Client: Which surface does my 88-residue minibinder cover on its target, a DUF1697 domain-containing protein from Bacillota?

Target sequence: MKIKKITSDRNEIAIVKSSGHRESENFDMEDKRRKYAVLFRGINAGGKNIVKMNDLKQFLLGLELQNVQTYIQSGNAVLESDLDETALQDKIHDGFIGRFGFESGVIIRNIEEMRALIGQLPFTRDEIAAAEAADSQVEHLYVYFLDSPPEQIRIDLICEGDDGPDRLSAGKRELYLLCHQSVRKSKLAVRMSKTFDMATGRNWKSVCKLYQMMAGIPVSCTV

Starting binder: MSEREEFRAIKKAIKSPKQREIFTEIAIKLAAKSDRILSEKLRIAARIVRGDEEARKELIEFIRKYRAKKILDKEEMETLLEIFGKNQ

The predicted pose of the binder on its target:
């Protein structure tokens, strides 16, 4: 070990450089802020529950959430807040009802959770390639976000008697689905939508894009 | 016995693949309503397949309750009685 850094932290340097007080407060606020992905359930679906993305962004900014970026009509945002997940979820959920006049489920994930669920994709490159080869015209890989870990019995029910090539696998608070055809024709997807009717589904490209927006760097989504 | 063990035991006892499919679809529907309702169904059915005759009375009460709540339809009731009814 070369040198003890008694006061060499970049945060300590910033504090020393100012009259102290304001920069110290700024560091405290920045240290508490976390990056979150926010996913809304069922907006802009089939011409119903219409929410313009700029209105969604302004709504979130009006809740004093910071660095808000929205992505795609399905209702995704990346933002920063010092609230924990539950407080953030409640604030957004209740505010959304007041602003838009209908209820939308709200999924919250921090940057570590998003990185982990991407890195823990349970399907091999060969399995994904086989699905793509079966139908090159559709999306094949989906994540269904949940508020709590999926009960294994529900997964067993969904998969019971399935002899097809589609795959369903549990994550920590999500389900991964690999389809060899349109998701609308997948027996597993149909059963999953019945069993987990409050799940918030996104295709893999959207999941990776949200993480890329949070991290500010490209993510390898090698599919 | 866990719910997963109950489900496995029930599947082994239902010989017809068609009846296993129908039982599974009913279970999926009930899970969508409540984990408690699903667990109740699995427990009752697992007891019946183990030979617990009192569980047959509980099945009838289960069916009546969820027919009254319009959660089970007539065909679903008839299928459950066919699979788990008196002469199994």
């Amino acid at each position: 070990m070369k040198i003890k850094k008694i006061t060499s932290d970049r945060n300590e340097i910033a504090i020393v450089k100012s009259s102290g007080h304001r920069e110290s407060e700024n560091f405290d606020m920045e240290d508490k802020r976390r990056k979150y992905a926010v996913l809304f359930r069922g907006i802009n679906a089939g011409g119903k529950n219409i929410v313009k993305m700029n209105d969604l962004k302004q709504f979130l900014l009006g809740l004093e959430l910071q660095n808000v970026q929205t992505y795609i009509q399905s209702g995704n945002a990346v933002l920063e807040s010092d609230l924990d997940e539950t407080a953030l979820q409640d604030k957004i959920h209740d505010g959304f009802i007041g602003r838009f006049g209908f209820e939308s489920g709200v999924i919250i994930r921090n940057i570590e959770e998003m990185r982990a669920l991407i890195g823990q994709l349970p399907f091999t490159r060969d399995e994904i390639a086989a699905a793509e080869a079966a139908d090159s015209q559709v999306e094949h890989l989906y994540v269904y976000f949940l508020d709590s870990p999926p009960e294994q019995i529900r997964i067993d029910l969904i998969c019971e008697g399935d002899d097809g090539p589609d795959r369903l696998s549990a994550g920590k608070r999500e389900l991964y689905l690999l389809c060899h055809q349109s998701v609308r024709k997948s027996k597993l997807a149909v059963r999953m939508s019945k069993t987990f009717d409050m799940a918030t589904g996104r295709n893999w490209k959207s999941v990776c894009k949200l993480y890329q927006m949070m991290a500010g760097i490209p993510v390898s989504c090698t599919v | 016995m866990s719910e997963r063990e109950e489900f496995r035991a029930i599947k082994k006892a239902i010989k017809s693949p068609k009846q296993r499919e129908i039982f599974t679809e009913i279970a999926i529907k009930l899970a969508a309503k409540s984990d408690r309702i699903l667990s109740e169904k699995l427990r009752i059915a697992a007891r019946i397949v183990r030979g617990d005759e009192e569980a047959r009375k509980e099945l009838i009460e289960f069916i009546r309750k969820y027919r009254a709540k319009k959660i089970l339809d007539k065909e679903e009731m008839e299928t459950l009685l066919e699979i788990f009814g008196k002469n199994q």

Consultant: It covers a mostly helical patch, where the target's hydrophobic Ile153 and Leu157 lie among acidic Glu151, Asp156 and Glu160 and basic Arg154, Arg191 and Lys194. Three binder helices face it. All structures and outcomes here are computed predictions, not laboratory measurements.

Client: The first candidate is Ala27Leu, in binder helix 2, where alanine rests against target Leu157. What is the verdict?

Consultant: Beneficial, by prediction. Leu27 touches the same residue, and its larger hydrophobic side chain probably fills the space there better. Binder Arg4 loses its packing on target Ile153, and binder Phe7 on Asp156, but this candidate becomes the current lead.

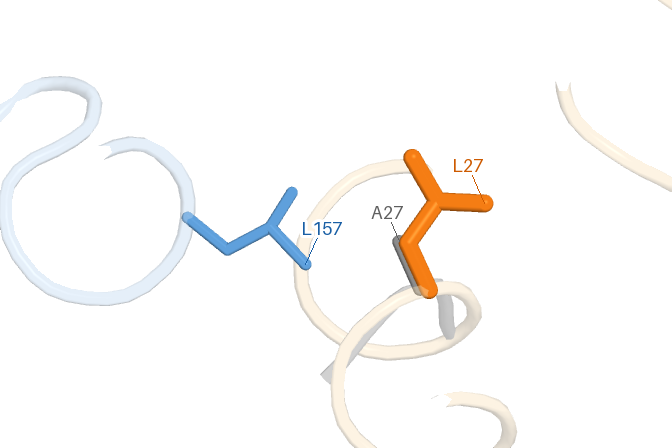
Ala27Leu beside target Leu157, with the old side chain gray, the new one orange and the target residue blue. These views use one predicted model apiece and draw its polar contacts as dashes; the text counts only contacts that most of the models share.

Client: Binder Thr24 in helix 2 touches target Leu157 and Glu160, while Leu38 in helix 3 touches Ile153 and Leu157. I need something at least as good as the current lead. Does Thr24Tyr with Leu38Phe clear that bar?

Consultant: No, it is predicted to fall far short. No reliable bound arrangement emerges, so the new contacts are unknown. Aromatic rings may crowd the area around Leu157, but neither substitution can be blamed individually.

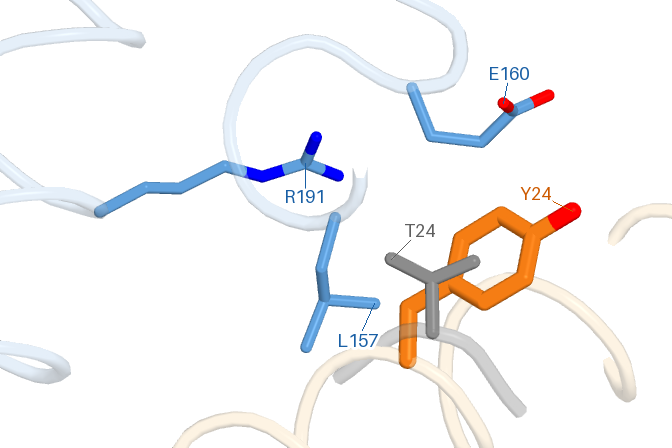
Thr24Tyr with target Leu157, Glu160 and Arg191.

Client: Arg20 in binder helix 2 only grazes target Glu160. Can Arg20Lys out-bind the current lead?

Consultant: No, the prediction is a tie. Lysine keeps the positive charge and the same marginal contact, which may be why little changes. Elsewhere, binder Asp35 gains packing against target Glu151. The current lead keeps Arg20.

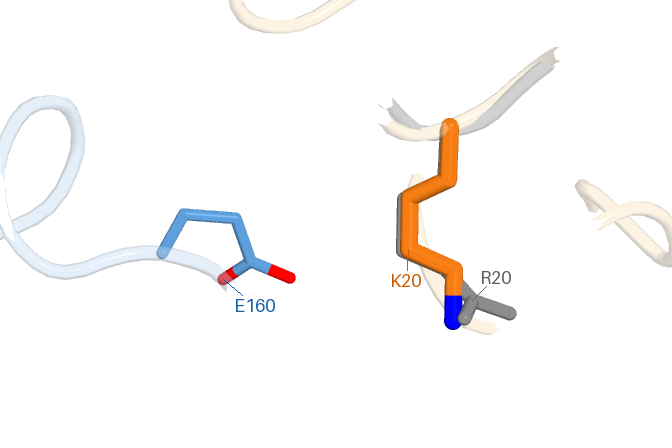
Arg20Lys with target Glu160.

Client: Arg4 in binder helix 1 lies against target Gln152 and forms a salt bridge with Asp156. Is binding diminished by Arg4Lys?

Consultant: Yes, predicted binding is greatly diminished, and the binder cannot be placed with confidence. Since the charge is preserved, the result suggests that arginine's reach or its broad, hydrogen-bonding guanidinium group matters. Arg4 stays.

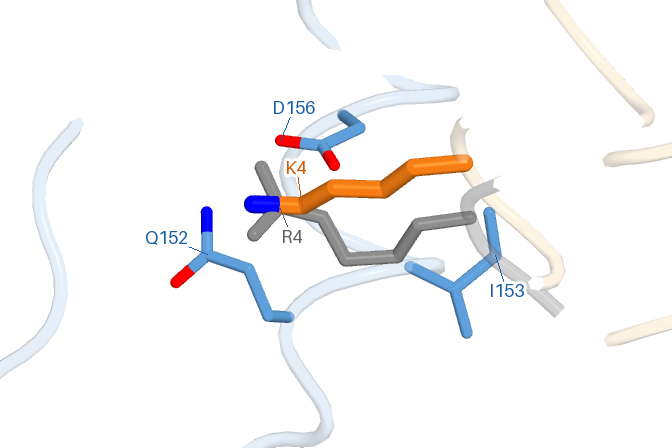
Arg4Lys with target Gln152, Ile153 and Asp156.

Client: Ala32 in binder helix 2 just brushes target Lys194. Choose one label for Ala32Ser: beneficial, detrimental or neutral.

Consultant: Detrimental, as modelled, so alanine remains. Serine makes the same faint contact, which leaves the loss unexplained at the interface. Its weaker tendency to form a helix is one possible cause.

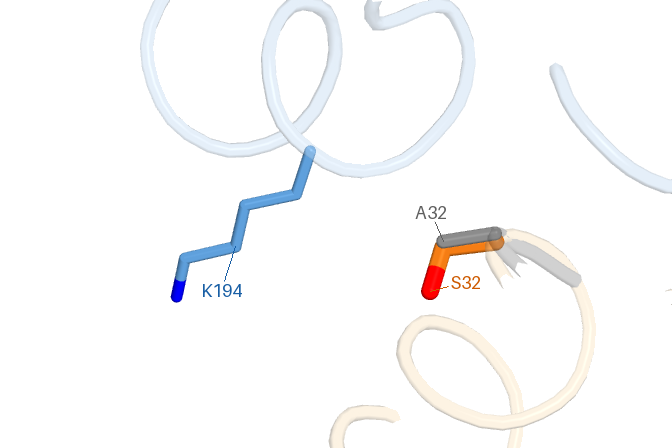
Ala32Ser with target Lys194.

Client: Phe7 in binder helix 1 sits against target Ile153, Leu157 and Glu160. What is the verdict on Phe7Met together with Ala32Gln, at that position near Lys194?

Consultant: Strongly detrimental in the prediction, with no trustworthy placement of the binder. Flexible methionine may be a poor replacement for a flat ring spanning the hydrophobic patch, though glutamine could also contribute. Neither is carried forward.

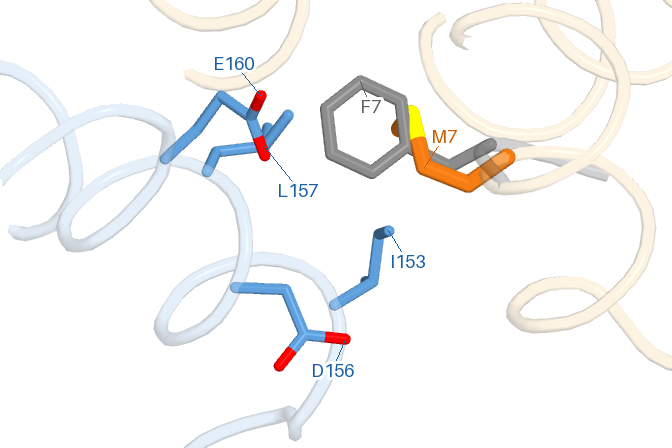
Phe7Met, with the variant laid onto the earlier design's pose, beside target Ile153, Asp156, Leu157 and Glu160.

Client: Glu3 in binder helix 1 touches target Ile153, while Lys70, in a binder loop, has no lasting target contact. Is Glu3Asp with Lys70Gly at least as good as the current lead?

Consultant: Yes, and it is predicted to surpass it, so both substitutions are kept. Asp3 still touches Ile153, binder Arg4 regains its packing there, and binder Asp35 now presses against target Glu151. The shorter acid might leave room for Arg4, or glycine might ease the loop's geometry, but their effects cannot be separated.

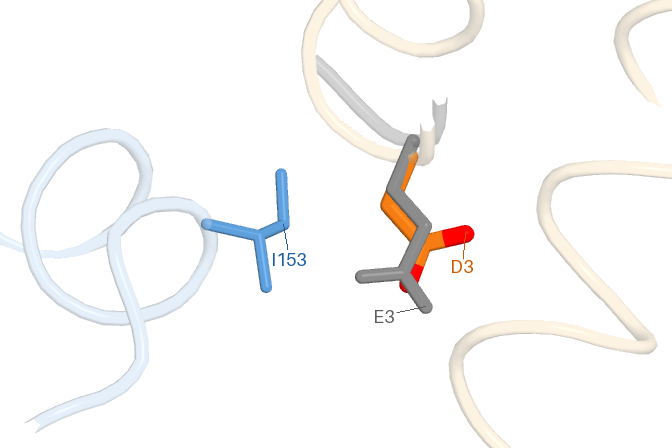
Glu3Asp with target Ile153.

Client: Arg43 in binder helix 3 makes no consistent contact with the target. Can Arg43Ser out-bind the current lead?

Consultant: No, their expected binding is about equal. Serine does not engage the target either, so this position seems to contribute little. Arg43 is retained.

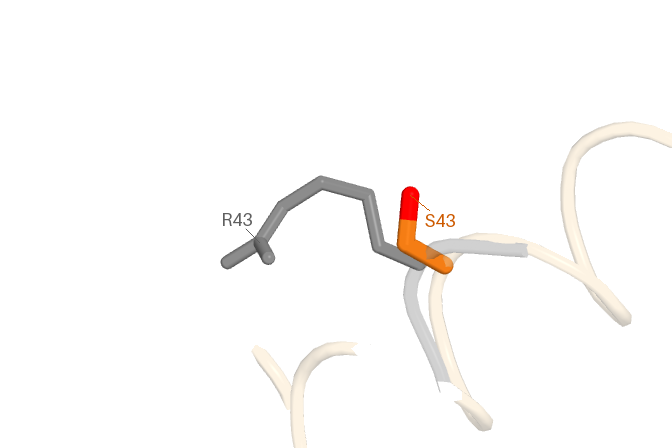
Arg43Ser, with no target residue close enough to draw.

Client: Binder Arg4 now touches both Gln152 and Ile153 of the target, alongside its salt bridge to Asp156. Does Arg4Lys diminish binding in this setting?

Consultant: Yes, computed binding again drops sharply. Lysine rests against Asp156 without the salt bridge, and the other two contacts disappear. This supports the idea that positive charge alone is insufficient, and the current lead is unchanged.

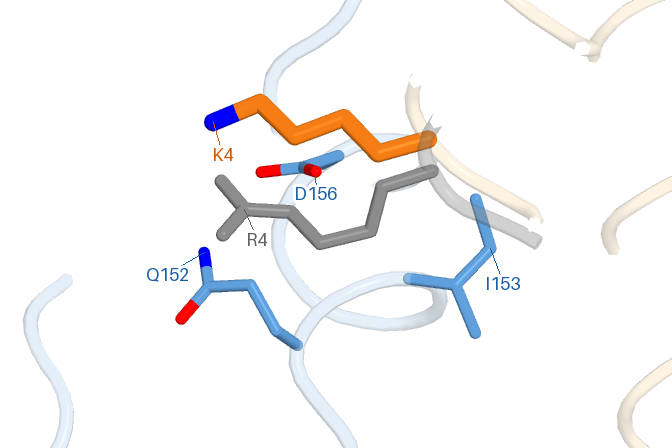
Arg4Lys beside target Gln152, Ile153 and Asp156.

Client: Glu21 in binder helix 2 forms salt bridges with target Lys187 and Arg191. Is Glu21Gln beneficial, detrimental or neutral?

Consultant: Detrimental, according to the prediction. Glutamine is similar in size but uncharged, and it keeps only a glancing contact with Arg191. Lost attraction to this basic pair is the likely cost, and Glu21 stays.

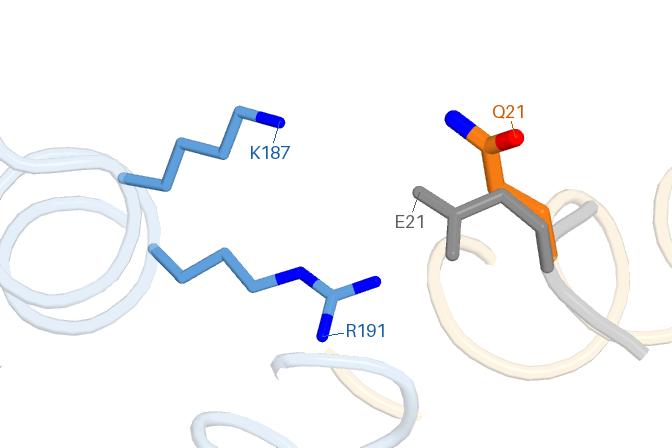
Glu21Gln with target Lys187 and Arg191.

Client: One turn along that helix, binder Glu25 makes salt bridges to target Arg191 and Lys194. Your verdict on Glu25Lys?

Consultant: It is predicted to be severely detrimental and is not kept. Lys25 finds no stable partner. The binder also loses the salt bridge from Glu21 to Arg191, along with the packing of Ile28 on Lys194 and Asp35 on Glu151. A positive charge facing basic target residues probably repels them and unsettles the wider interface.

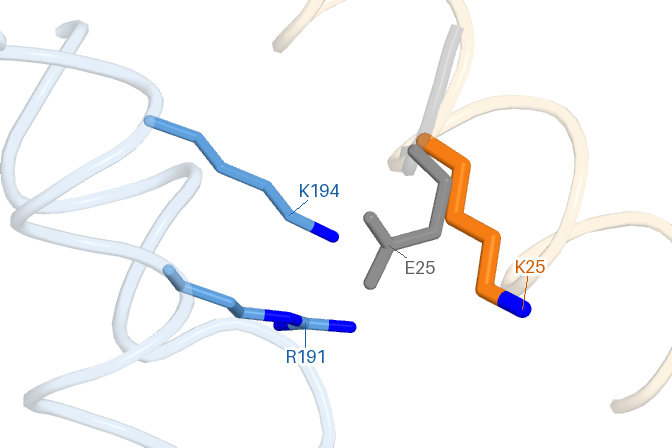
Glu25Lys with target Arg191 and Lys194.

Client: Asp35 in binder helix 3 forms a salt bridge with target Arg154 and lies against Glu151, which shares its negative charge. Does Asp35Ser meet the standard of the current lead?

Consultant: Yes, it exceeds it in the prediction and takes over as the current lead. Ser35 hydrogen-bonds to both Glu151 and Arg154. A neutral hydroxyl can donate and accept hydrogen bonds, so it plausibly suits these oppositely charged neighbours, relieving enough repulsion to outweigh the lost salt bridge.

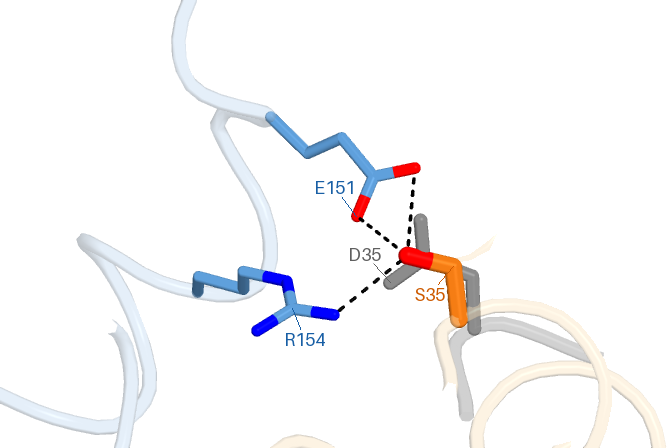
Asp35Ser with target Glu151 and Arg154.

Client: Lys12 in binder helix 1 has no regular partner on the target. Can Lys12Ser bind more tightly than the current lead?

Consultant: No, they come out about level in the modelling. Serine also lacks a steady contact, so the charge here appears dispensable for the interface. Lys12 remains.

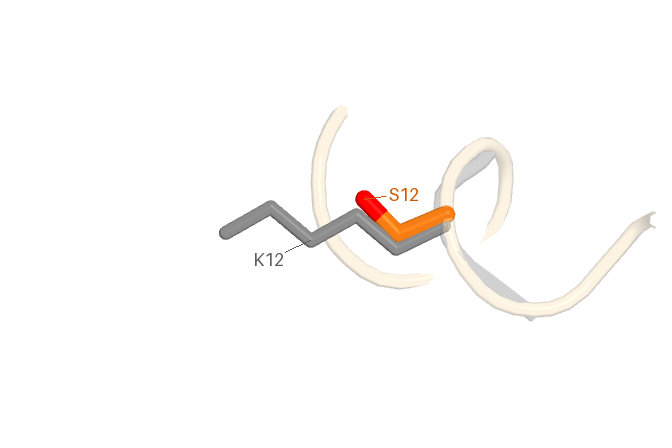
Lys12Ser, with no target residue near enough to show.

Client: Binder Thr24, in helix 2, still nestles against target Leu157 and Glu160. Is binding diminished by Thr24Asn?

Consultant: Yes, it is predicted to weaken, so threonine stays. Asparagine still touches Glu160 and gains a hydrogen bond to the backbone of Leu157, but no longer packs against that leucine. Binder Ala31 also loses its packing on target Arg154. Threonine's compact, methyl-bearing shape seems to be worth more here than the added hydrogen bond.

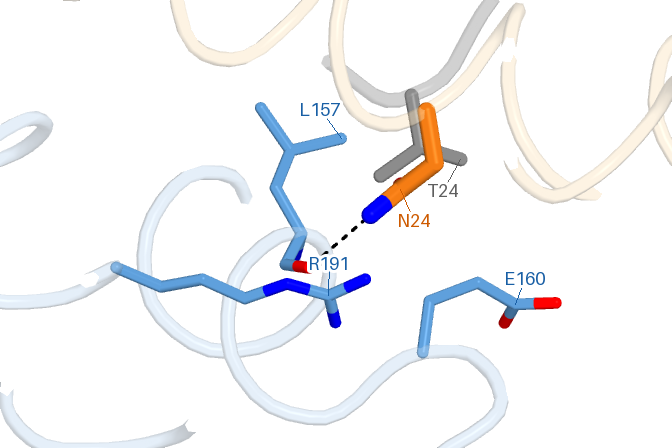
Thr24Asn with target Leu157, Glu160 and Arg191.

Client: Binder Arg4 retains its contacts with target Gln152 and Ile153 and its salt bridge to Asp156. Which label fits Arg4Tyr: beneficial, detrimental or neutral?

Consultant: Detrimental, by a wide predicted margin. Tyrosine leans on Asp156 but cannot form a salt bridge, and it loses the other two contacts. Taken with lysine, this suggests that the site needs arginine's charge and shape together. The current lead stands.

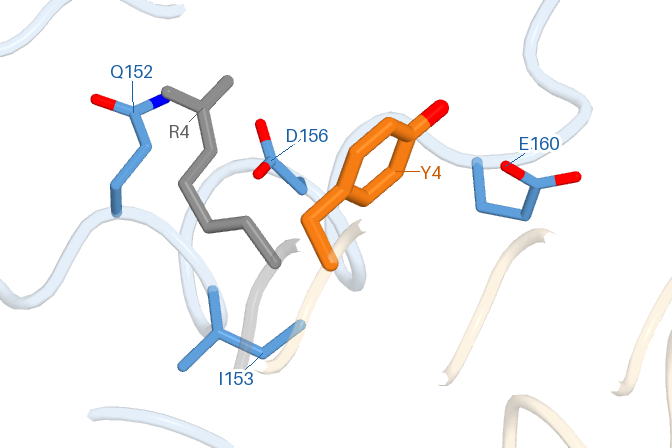
Arg4Tyr with target Gln152, Ile153, Asp156 and Glu160.

Client: What is the verdict on Glu25His, replacing the binder glutamate that pairs with target Arg191 and Lys194?

Consultant: Detrimental, as computed, so Glu25 is retained. Histidine holds no steady contact with the target. Being mostly neutral, it probably forfeits the attraction without adding lysine's repulsion, which would fit its less severe loss.

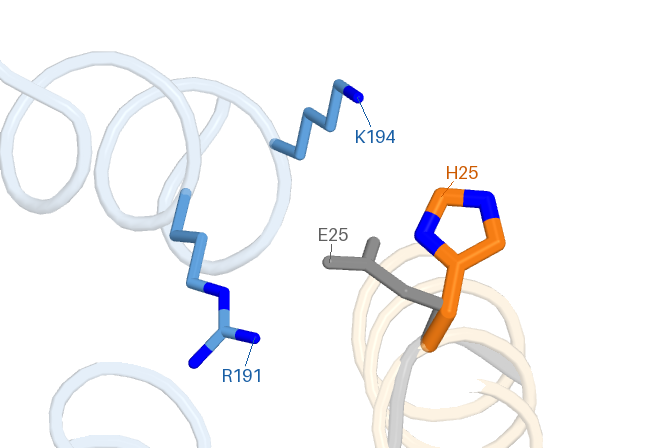
Glu25His with target Arg191 and Lys194.

Client: Which design is best overall?

Consultant: The one carrying Glu3Asp, Ala27Leu, Asp35Ser and Lys70Gly. It is predicted to be far better than the starting binder, and its interface is modelled with confidence.

Final sequence: MSDREEFRAIKKAIKSPKQREIFTEILIKLAAKSSRILSEKLRIAARIVRGDEEARKELIEFIRKYRAKGILDKEEMETLLEIFGKNQ

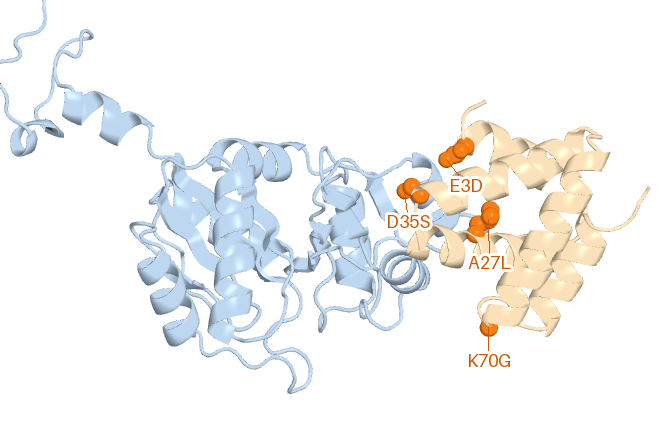
The whole final complex, with the target pale blue, the binder pale orange and the side chains that differ from the start as orange spheres.

Client: So what does this target want from a binder?

Consultant: The predictions favor hydrophobic cover over target Ile153 and Leu157, supplied by binder Phe7, Leu27, Ile28, Leu38 and Leu42, with compact Thr24 alongside. Leucine does better than alanine at position 27, but added bulk is no general rule, since the candidate with aromatics at both 24 and 38 fares badly.

Around that patch, they favor side chains matched to the local charge. Binder Arg4 pairs with target Asp156, Lys11 with Glu160, and Glu25 with Arg191 and Lys194. Glutamate is also preferred to glutamine at binder position 21, although its salt bridges are not among the final design's contacts. Where target Glu151 and Arg154 present opposite charges, a small neutral hydroxyl at position 35 is preferred to an acid. Asp3 and Gly70 are supported only as a pair.

The predictions argue against lysine or tyrosine at binder position 4, losing or reversing the negative charge at 25, asparagine at 24, serine at 32, and Phe7Met combined with Ala32Gln. The substitutions at 12, 20 and 43, which have little or no target contact, make little predicted difference.